The surface covered by this antibody Fv lay mostly on loops of its target, a cystatin-like fold lipoprotein from Staphylococcus, with neighbouring helices and strands supplying the rest. It mixed acidic and basic side chains with exposed nonpolar ones. All structures and outcomes described here were computed predictions, not measurements.

Target: MKKYYAFLLSLVLILGACGNKYDEEIDSVAKEVNKDISKNDEEFVRYNKDKANTYVYDDGNIIILNYKSMKDSDVDVYKLYKKNQTSGQYEYESGAAKKYMKNNEPDYKEENMK

Starting design: VH: QVQLQESGPGLVKPSETLSLTCTVSGFSISESFFHWVRQAPGKGLEWLGVIDDDGDPKYNTPFTSRLTISVDTSKNQFSLKLSSVTAADTAVYYCARTLASLQLHWGQGTLVTVSS VL: EIVLTQSPDFQSVTPKEKVTITCRASQSVSKGIHWYQQKPDQSPKLLIKHATTLESGIPSRFSGSGSGTDFTLTINSLEAEDAATYYCQQSKNLRLTFGQGTKLEIK

In silico complex, binder last:
């Protein structure tokens, strides 16, 4: 009984780790971007990687999110997150996303926005 | 509480450049979209342009050759310059912030008169 | 460009009457229509967002309806302080447009 459950748990963990190289980094940025969406009494649409474009650069040090944060419109936003090398936390960097994308190629991208 | 305050000269001579600044408090200028809208006396609202979340402007087509919108993130300000003004540019000028459904939160407005 | 056409341009109304203002978009904007009230020498004040959602602090006599291209602002039982100009605004994209306005006066 325990051997079968331990094997299944190991298999699930292996499959999760093989999903993509940057899953943990993307999840960290998703948590960061979504904690502030109600700022100043605004109810922006949450980032959801299954409905967004996500781009990873510089071996995970830069993550750019492109998604529809606003209701009933064609408008989308670009948000750049940079890994703080001391804390390991991702920090939002304003005003930089599209310029960075024009000048750099991603290590990984997942384009799910329709 | 977010506040938007327009500032600049109330009187501008024809052919000169109209220059206004919107100061934003209580919110980072790079975390939303900010617009300039004007209203000539007795007339409707006219959208002039927007600065996007990356600092790139988009302009209403009639103003493309005369209008510059720019941002200074260190001062949390964005600005409008409208060149070669005439009496037709006399208006109340508003800055405004896009909210979550793209409705606007408006500044107080500032009257600019173009007169010799 | 998405053109918004309001109707009527002007209406003189008696207090306590029901007032209907329409906004027609030149192409579908889904529910991306917002309604503003503007009194002389004031900035526009948001009444209705997202076609139907009443803004906090706005009296319940104001309501909005519609989706796609045809939208309506309704004032049930008009009050004297409702004398103002009303604008619709679309936001399908960042190139915003406004209706030409509807001026309401009290008889």
């Amino acid at each position: 009984m325990k051997k079968y459950y331990a094997f299944l748990l190991s298999l699930v963990l292996i499959l999760g780790a093989c999903g993509n190289k940057y899953d943990e980094e993307i999840d960290s940025v998703a948590k960061e971007v979504n904690k502030d969406i109600s700022k100043n009494d605004e109810e922006f649409v949450r980032y959801n990687k299954d409905k967004a474009n996500t781009y990873v650069y510089d071996d995970g040090n830069i993550i750019i999110l492109n998604y529809k944060s606003m209701k009933d419109s064609d408008v989308d936003v670009y948000k750049l997150y940079k890994k703080n090398q001391t804390s390991g936390q991702y920090e939002y960097e304003s005003g930089a996303a599209k310029k960075y994308m024009k000048n750099n190629e991603p290590d990984y991208k997942e384009e799910n926005m329709k | 509480q977010v506040q938007l305050q327009e500032s600049g000269p109330g009187l501008v001579k024809p052919s000169e450049t109209l220059s206004l600044t919107c100061t934003v408090s209580g919110f980072s200028i790079s975390e939303s979209f900010f617009h300039w809208v004007r209203q000539a006396p007795g007339k409707g609202l006219e959208w002039l342009g927007v600065i996007d979340d990356d600092g790139d402007p988009k302009y209403n087509t009639p103003f493309t050759s005369r209008l510059t919108i720019s941002v200074d993130t260190s001062k949390n300000q964005f600005s409008l310059k409208l060149s070669s003004v005439t009496a037709a540019d006399t208006a109340v000028y508003y800055c405004a912030r896009t909210l979550a459904s793209l409705q606007l939160h408006w500044g107080q407005g500032t009257l600019v008169t173009v007169s010799s | 460009e998405i053109v918004l056409t309001q109707s009527p341009d002007f209406q003189s109304v008696t207090p306590k009457e029901k007032v209907t203002i329409t906004c027609r978009a030149s192409q579908s904007v889904s529910k991306g229509i917002h309604w503003y009230q503007q009194k002389p020498d004031q900035s526009p004040k948001l009444l209705i967002k997202h076609a139907t959602t009443l803004e906090s602090g706005i009296p319940s006599r104001f309501s909005g309806s519609g989706s796609g291209t045809d939208f309506t602002l309704t004032i049930n039982s008009l009050e004297a302080e409702d004398a103002a100009t009303y604008y619709c605004q679309q936001s399908k994209n960042l190139r915003l447009t406004f209706g030409q306005g509807t001026k309401l006066e009290i008889k």

Binder residues carry H: for the heavy chain or L: for the light, and target residues have no prefix. Numbering runs sequentially along each chain rather than by an antibody scheme.

In the starting model, H:F33, H:L102 and L:L94 covered a nonpolar patch formed by M70, V75 and V77. In CDR-H2, H:D52 paired with K98, while H:D54 hydrogen-bonded to the backbone of A96, A97 and K98. CDR-H3 reached E42, F44 and K71, and the light chain met the acidic loop bearing D72 and D74.

In the first step, the H:R97H + H:L102F variant's predicted affinity decreased. In CDR-H3, H:R97 had formed a salt bridge with E42, and H:L102 had rested against M70 and V75. The variant could not be placed reliably. Lost charge or added bulk could have been responsible, and the starting design remained the running best.

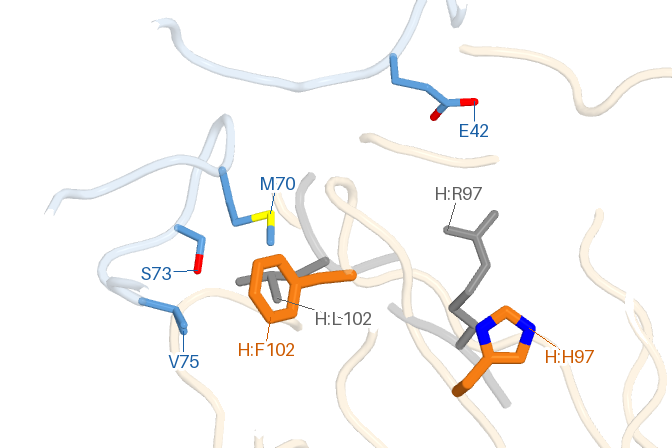
H:R97H + H:L102F near E42, M70 and V75, with old side chains in gray, new ones in orange and target residues in blue. In every panel, a dashed line is a polar contact in that particular model; only those that persist from model to model count as bonds in the text.

The H:G26S + H:F27Y variant, built from the running best, was predicted to be neither stronger nor weaker. In CDR-H1, neither glycine nor serine engaged the target steadily, and tyrosine lay against N40 as phenylalanine had. Keeping the aromatic ring apparently preserved that contact, and the pair was not adopted.

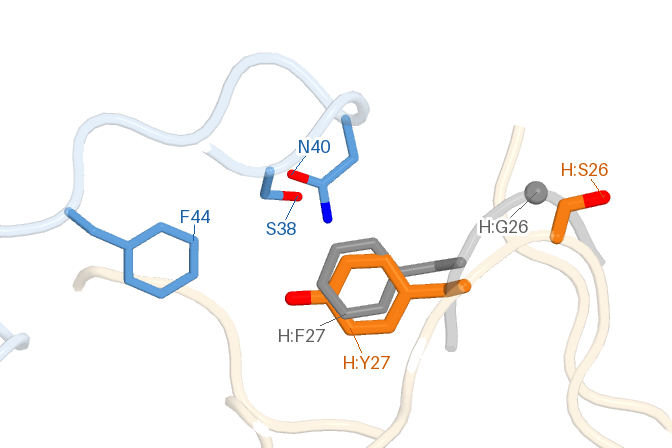
H:G26S + H:F27Y beside S38, N40 and F44.

H:L102G left the binder's modelled hold about as it was. Glycine only grazed M70 where leucine had covered M70 and V75. H:F33 also lost M70, and H:A100 its backbone hydrogen bond to K71. The leucine stayed, but seemed dispensable: a residue can sit in an interface without contributing much.

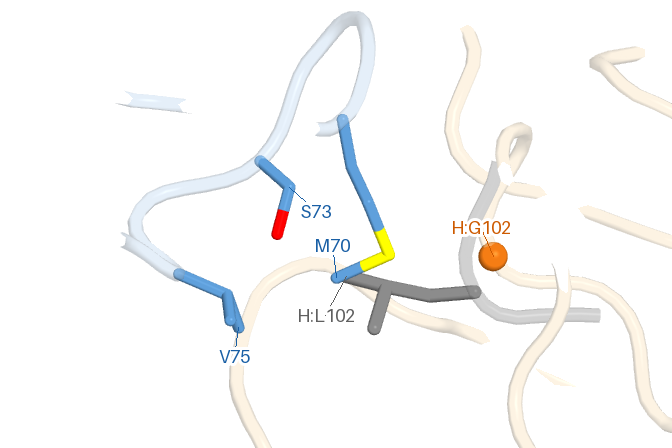
H:L102G with M70, S73 and V75.

Modelled with the target, H:F27H + L:V29M seemed no different as a binder. Histidine replaced the ring contact on N40 with a hydrogen bond, a plausible exchange beside an amide. In CDR-L1, methionine lost valine's faint contact with D72. Elsewhere H:D56 gained a salt bridge to K98 while L:S30 lost its bond to D72. Neither substitution was kept.

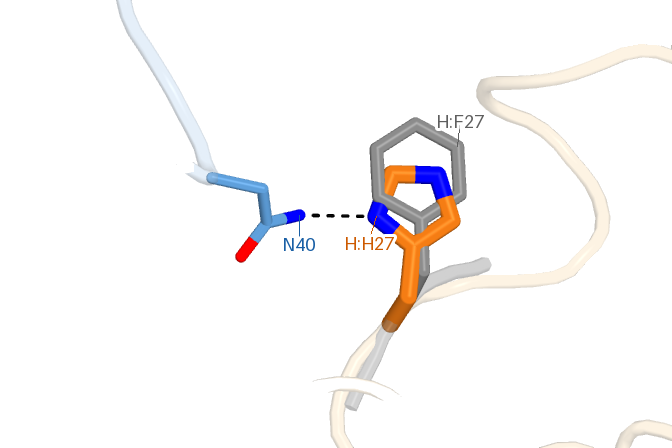
H:F27H next to N40.

The H:F33Y + H:D54K variant's predicted affinity fell sharply, and it was discarded. No dependable pose emerged, but the old contacts suggested possible causes. Tyrosine added a hydroxyl where H:F33 had met nonpolar M70, V75 and V77. Lysine removed a carboxylate suited to the backbone amides of A96 to K98 and brought positive charge near K98.

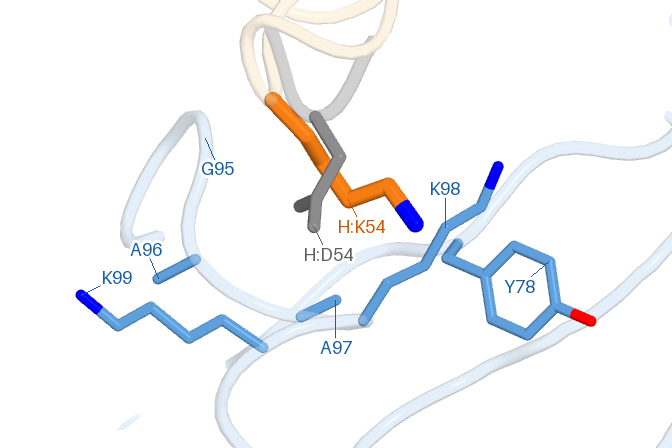
H:D54K near A96, A97 and K98, with the variant laid onto the earlier design's pose.

Built from the running best, H:L102R was a far weaker binder in the prediction and was dropped. Its placement was uncertain. Since removing this side chain had been tolerated, the likely problem was introducing a long, charged group against M70 and V75, more than losing the leucine.

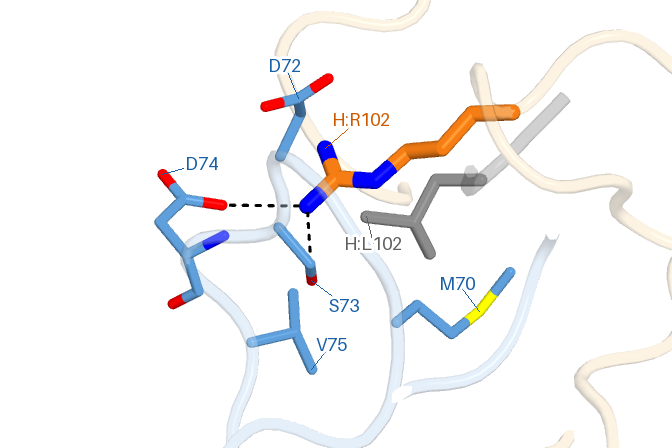
H:L102R beside M70, D72, D74 and V75.

H:D54G + H:L102F left the expected hold looser, so neither was retained. The model found no trustworthy arrangement. Glycine removed the side chain that had bonded to the backbone of A96 to K98, while phenylalanine again enlarged the residue facing M70 and V75. Their effects could not be separated.

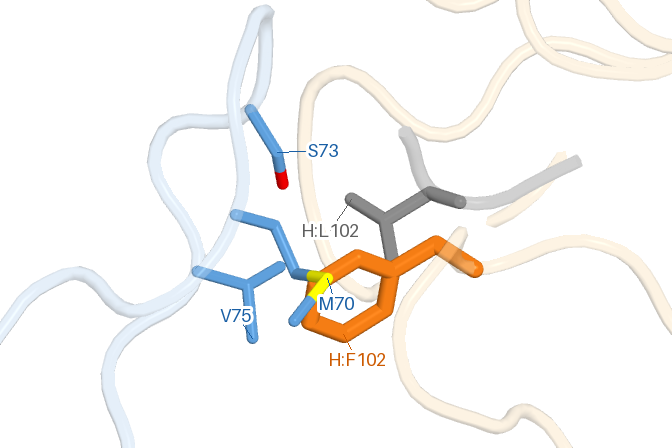
H:L102F with M70, S73 and V75.

The H:L102H variant, modelled in complex, seemed a much weaker binder and was set aside. It too lacked a reliable pose. Read alongside glycine, arginine and phenylalanine, histidine suggested that the space by M70 and V75 accepted leucine or a gap, but poorly accommodated rings or large polar groups.

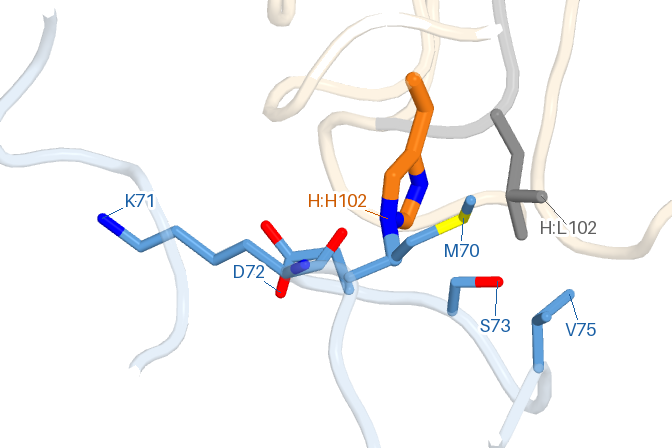
H:L102H near M70, K71, S73 and V75.

Computed affinity decreased for H:D54Y + H:A100Y, which was not kept. H:Y54 still leaned on K98 but lacked aspartate's hydrogen bonds to the backbone. H:A100 had touched F44 and bonded to the K71 backbone, whereas H:Y100 met V77 in a shifted pose. H:F33 and H:L102 both lost M70, suggesting that the added bulk disturbed the wider fit.

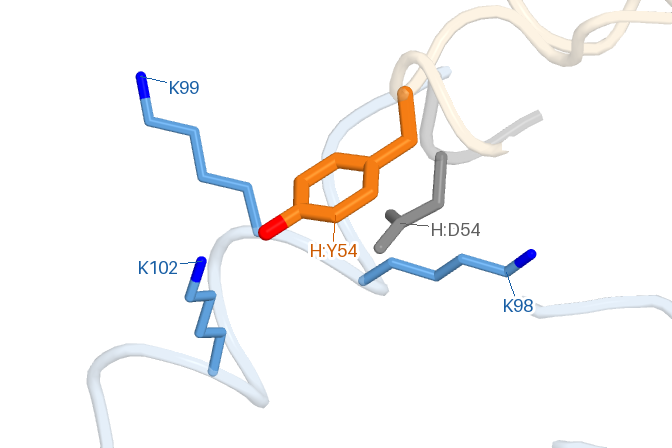
H:D54Y near K98, K99 and K102, with the old binder laid onto the new pose.

The H:F33L + L:G32P variant was predicted to bind more weakly than the running best and was rejected. Its position could not be established. Leucine removed the ring covering M70, V75 and V77, while proline may have constrained CDR-L1 where glycine had brushed D72.

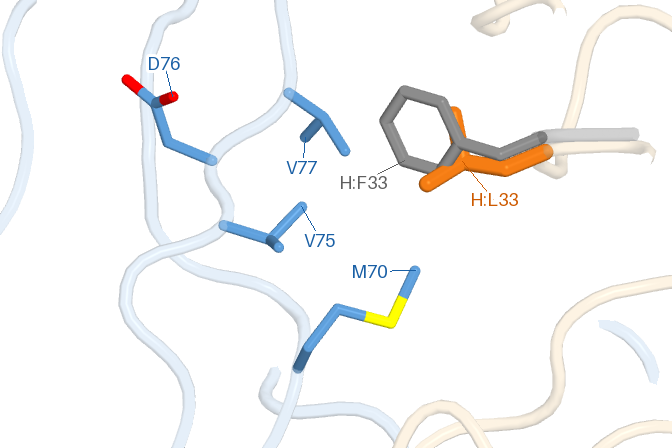
H:F33L with M70, V75 and V77.

H:D53H + L:G32F left the predicted hold essentially unchanged. H:D53 had contacted V77 and the Y78 backbone; histidine instead hydrogen-bonded to Y92. L:F32 settled against D72 and S73, but the pose shifted, and H:F33 and H:L102 lost M70. Gains and losses may have cancelled, and the running best stood.

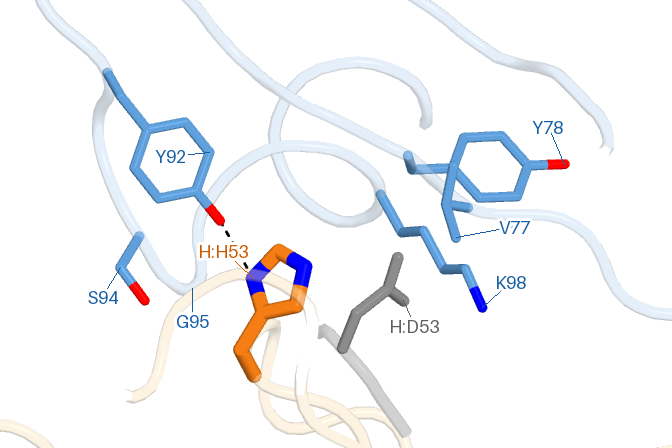
H:D53H among V77, Y78 and Y92.

In its modelled complex, H:F33L + L:S30Y seemed to bind about as well as the running best. The pose moved, and H:L33 made no lasting contact. L:Y30 exchanged serine's hydrogen bond to D72 for one to D74 and spread across D72 to D74, perhaps compensating for the missing phenylalanine. The pair was not carried forward.

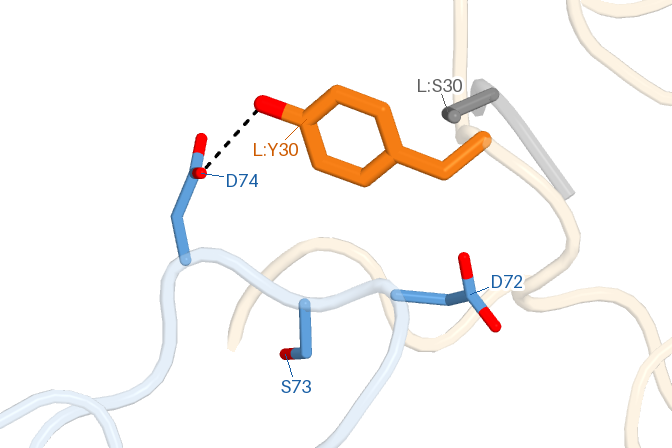
L:S30Y alongside D72, S73 and D74.

The L:K92E variant's predicted affinity decreased, so lysine stayed. This CDR-L3 residue had lain against D74, their backbones hydrogen-bonded. Glutamate could in principle make the same backbone bond, yet no convincing pose appeared. Repulsion from the acidic loop was a likely explanation.

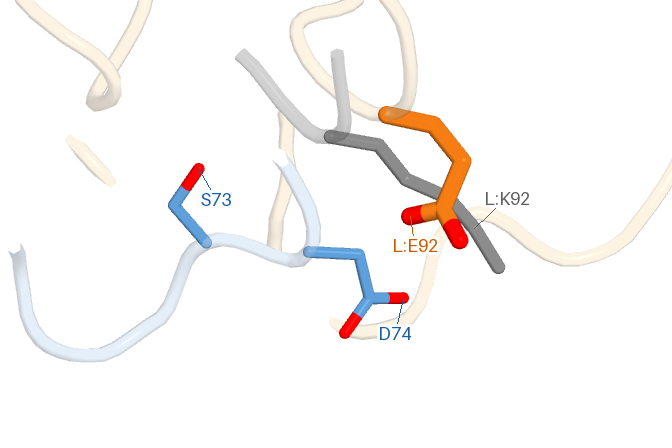
L:K92E beside S73 and D74.

Built from the running best, H:A100G + L:K92Y was computed to be neither stronger nor weaker and was not adopted. H:G100 only skimmed F44 and M70 and lacked the bond to K71, but neighbouring H:S101 gained a hydrogen bond to E43. L:Y92 preserved the backbone bond to D74 and added contact with S73, suggesting that positive charge was not essential there.

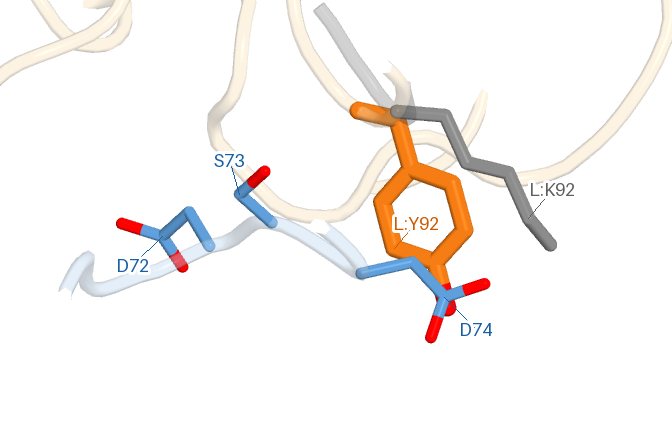
L:K92Y with D72, S73 and D74.

H:A100G + L:N93F left the modelled hold tighter and became the running best. Glycine again gave up alanine's contacts, while H:S101 bonded to E43 and H:D56 paired with K98. L:F93 only brushed D74 and V75, much as asparagine had brushed V75. The same gains had appeared in the preceding step without benefit, so the contacts did not explain the improvement, and neither substitution could claim it alone.

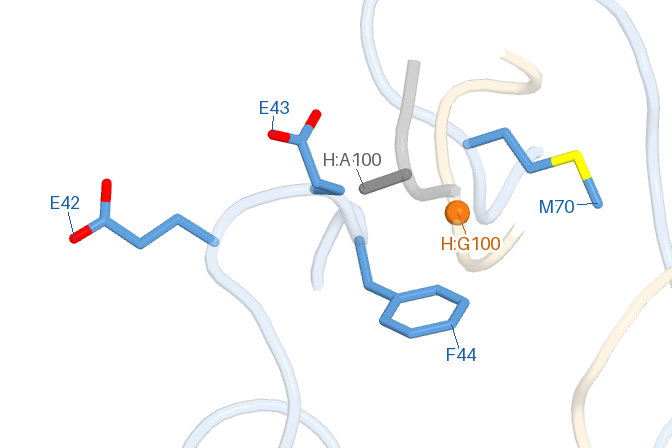
H:A100G near E43, F44 and M70.

Added to that design and modelled in complex, H:L99Y seemed a stronger binder and was carried forward. H:L99, initially against E42, by now rested on F44. Tyrosine kept that partner, and H:S101 gained hydrogen bonds to the backbones of E43 and K71. The aromatic pairing may have seated CDR-H3 so that the serine could reach both target loops.

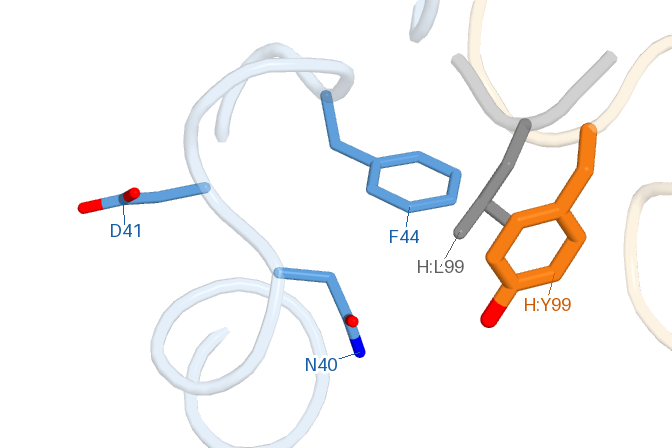
H:L99Y with N40, D41 and F44.

The H:S30G + L:K31S variant's predicted affinity increased, making it the running best. H:S30 had by then only grazed Y92, and glycine just reached S94. L:S31 kept little of lysine's contact with D72. Hydrogen bonds from H:D53 to Y92 and from H:D54 to the K98 backbone also disappeared, so the contacts left this gain unexplained.

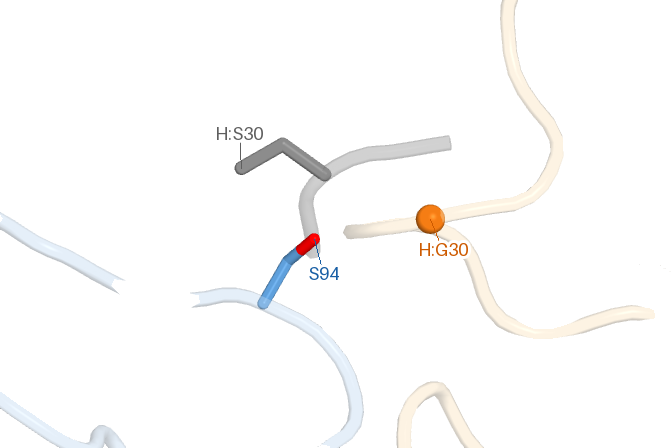
H:S30G beside S94, with the old binder laid onto the new pose.

The H:G100V variant, built from the running best, was predicted to be far weaker and was discarded. Valine pressed against E43 and F44, which glycine had scarcely met. However, H:S101 lost its bonds to the E43 and K71 backbones, and L:H50 its bond to E43. The branched side chain probably obstructed the close approach those bonds required.

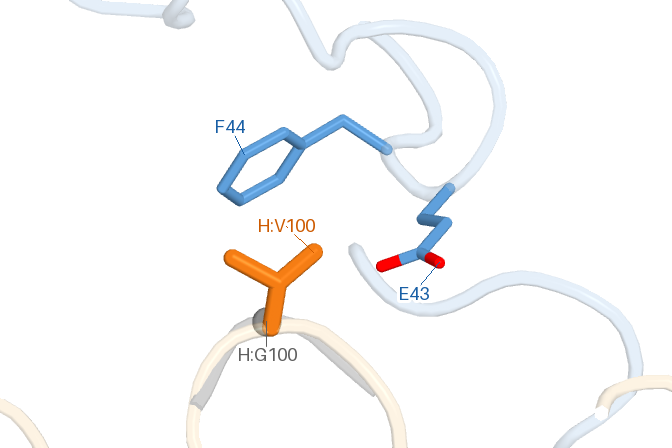
H:G100V next to E43 and F44.

The best design overall carried H:S30G + H:L99Y + H:A100G + L:K31S + L:N93F. It was predicted to bind far better than the starting design, although its modelled interface was only moderately certain.

Final design: VH: QVQLQESGPGLVKPSETLSLTCTVSGFSIGESFFHWVRQAPGKGLEWLGVIDDDGDPKYNTPFTSRLTISVDTSKNQFSLKLSSVTAADTAVYYCARTYGSLQLHWGQGTLVTVSS VL: EIVLTQSPDFQSVTPKEKVTITCRASQSVSSGIHWYQQKPDQSPKLLIKHATTLESGIPSRFSGSGSGTDFTLTINSLEAEDAATYYCQQSKFLRLTFGQGTKLEIK

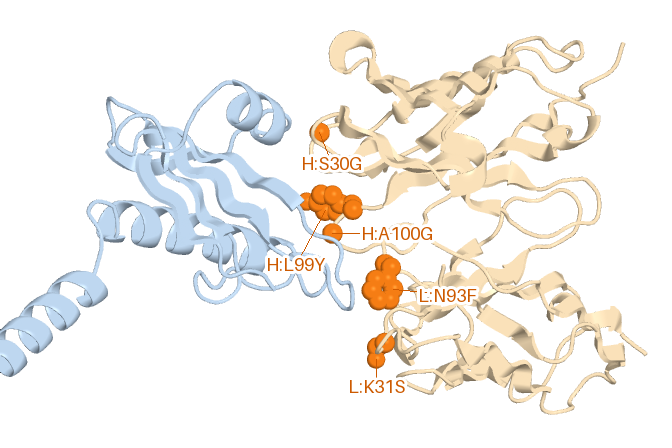
The whole final complex, with the target pale blue, the binder pale orange and side chains that differ from the start as orange spheres.

Against this target, the predictions favored a CDR-H3 with aromatic H:Y99 on F44, tiny H:G100 beside it, and H:S101 hydrogen-bonding to E43 and the K71 backbone. Nonpolar H:F33, H:L102 and L:L94 covered M70, V75 and V77, though H:L102 could be trimmed without evident cost. Around this patch, the favored design matched charges. H:D52 and H:D56 paired with K98, and H:D54 held the backbone of A96 and A97. L:K49, L:H50 and L:K92 met acidic E43, D72 and D74, with L:F93 also resting on D74. Small residues at H:30 and L:31 were favored together, for unclear reasons.

The predictions disfavored valine at H:100, arginine or histidine at H:102, and negative charge at L:92. Every variant that replaced H:D54, or introduced H:F102 or H:Y100, also fared worse, though always with another substitution present. On the whole, they favored keeping acids toward K98, keeping them away from D74, and leaving CDR-H3 room to reach the target's backbone.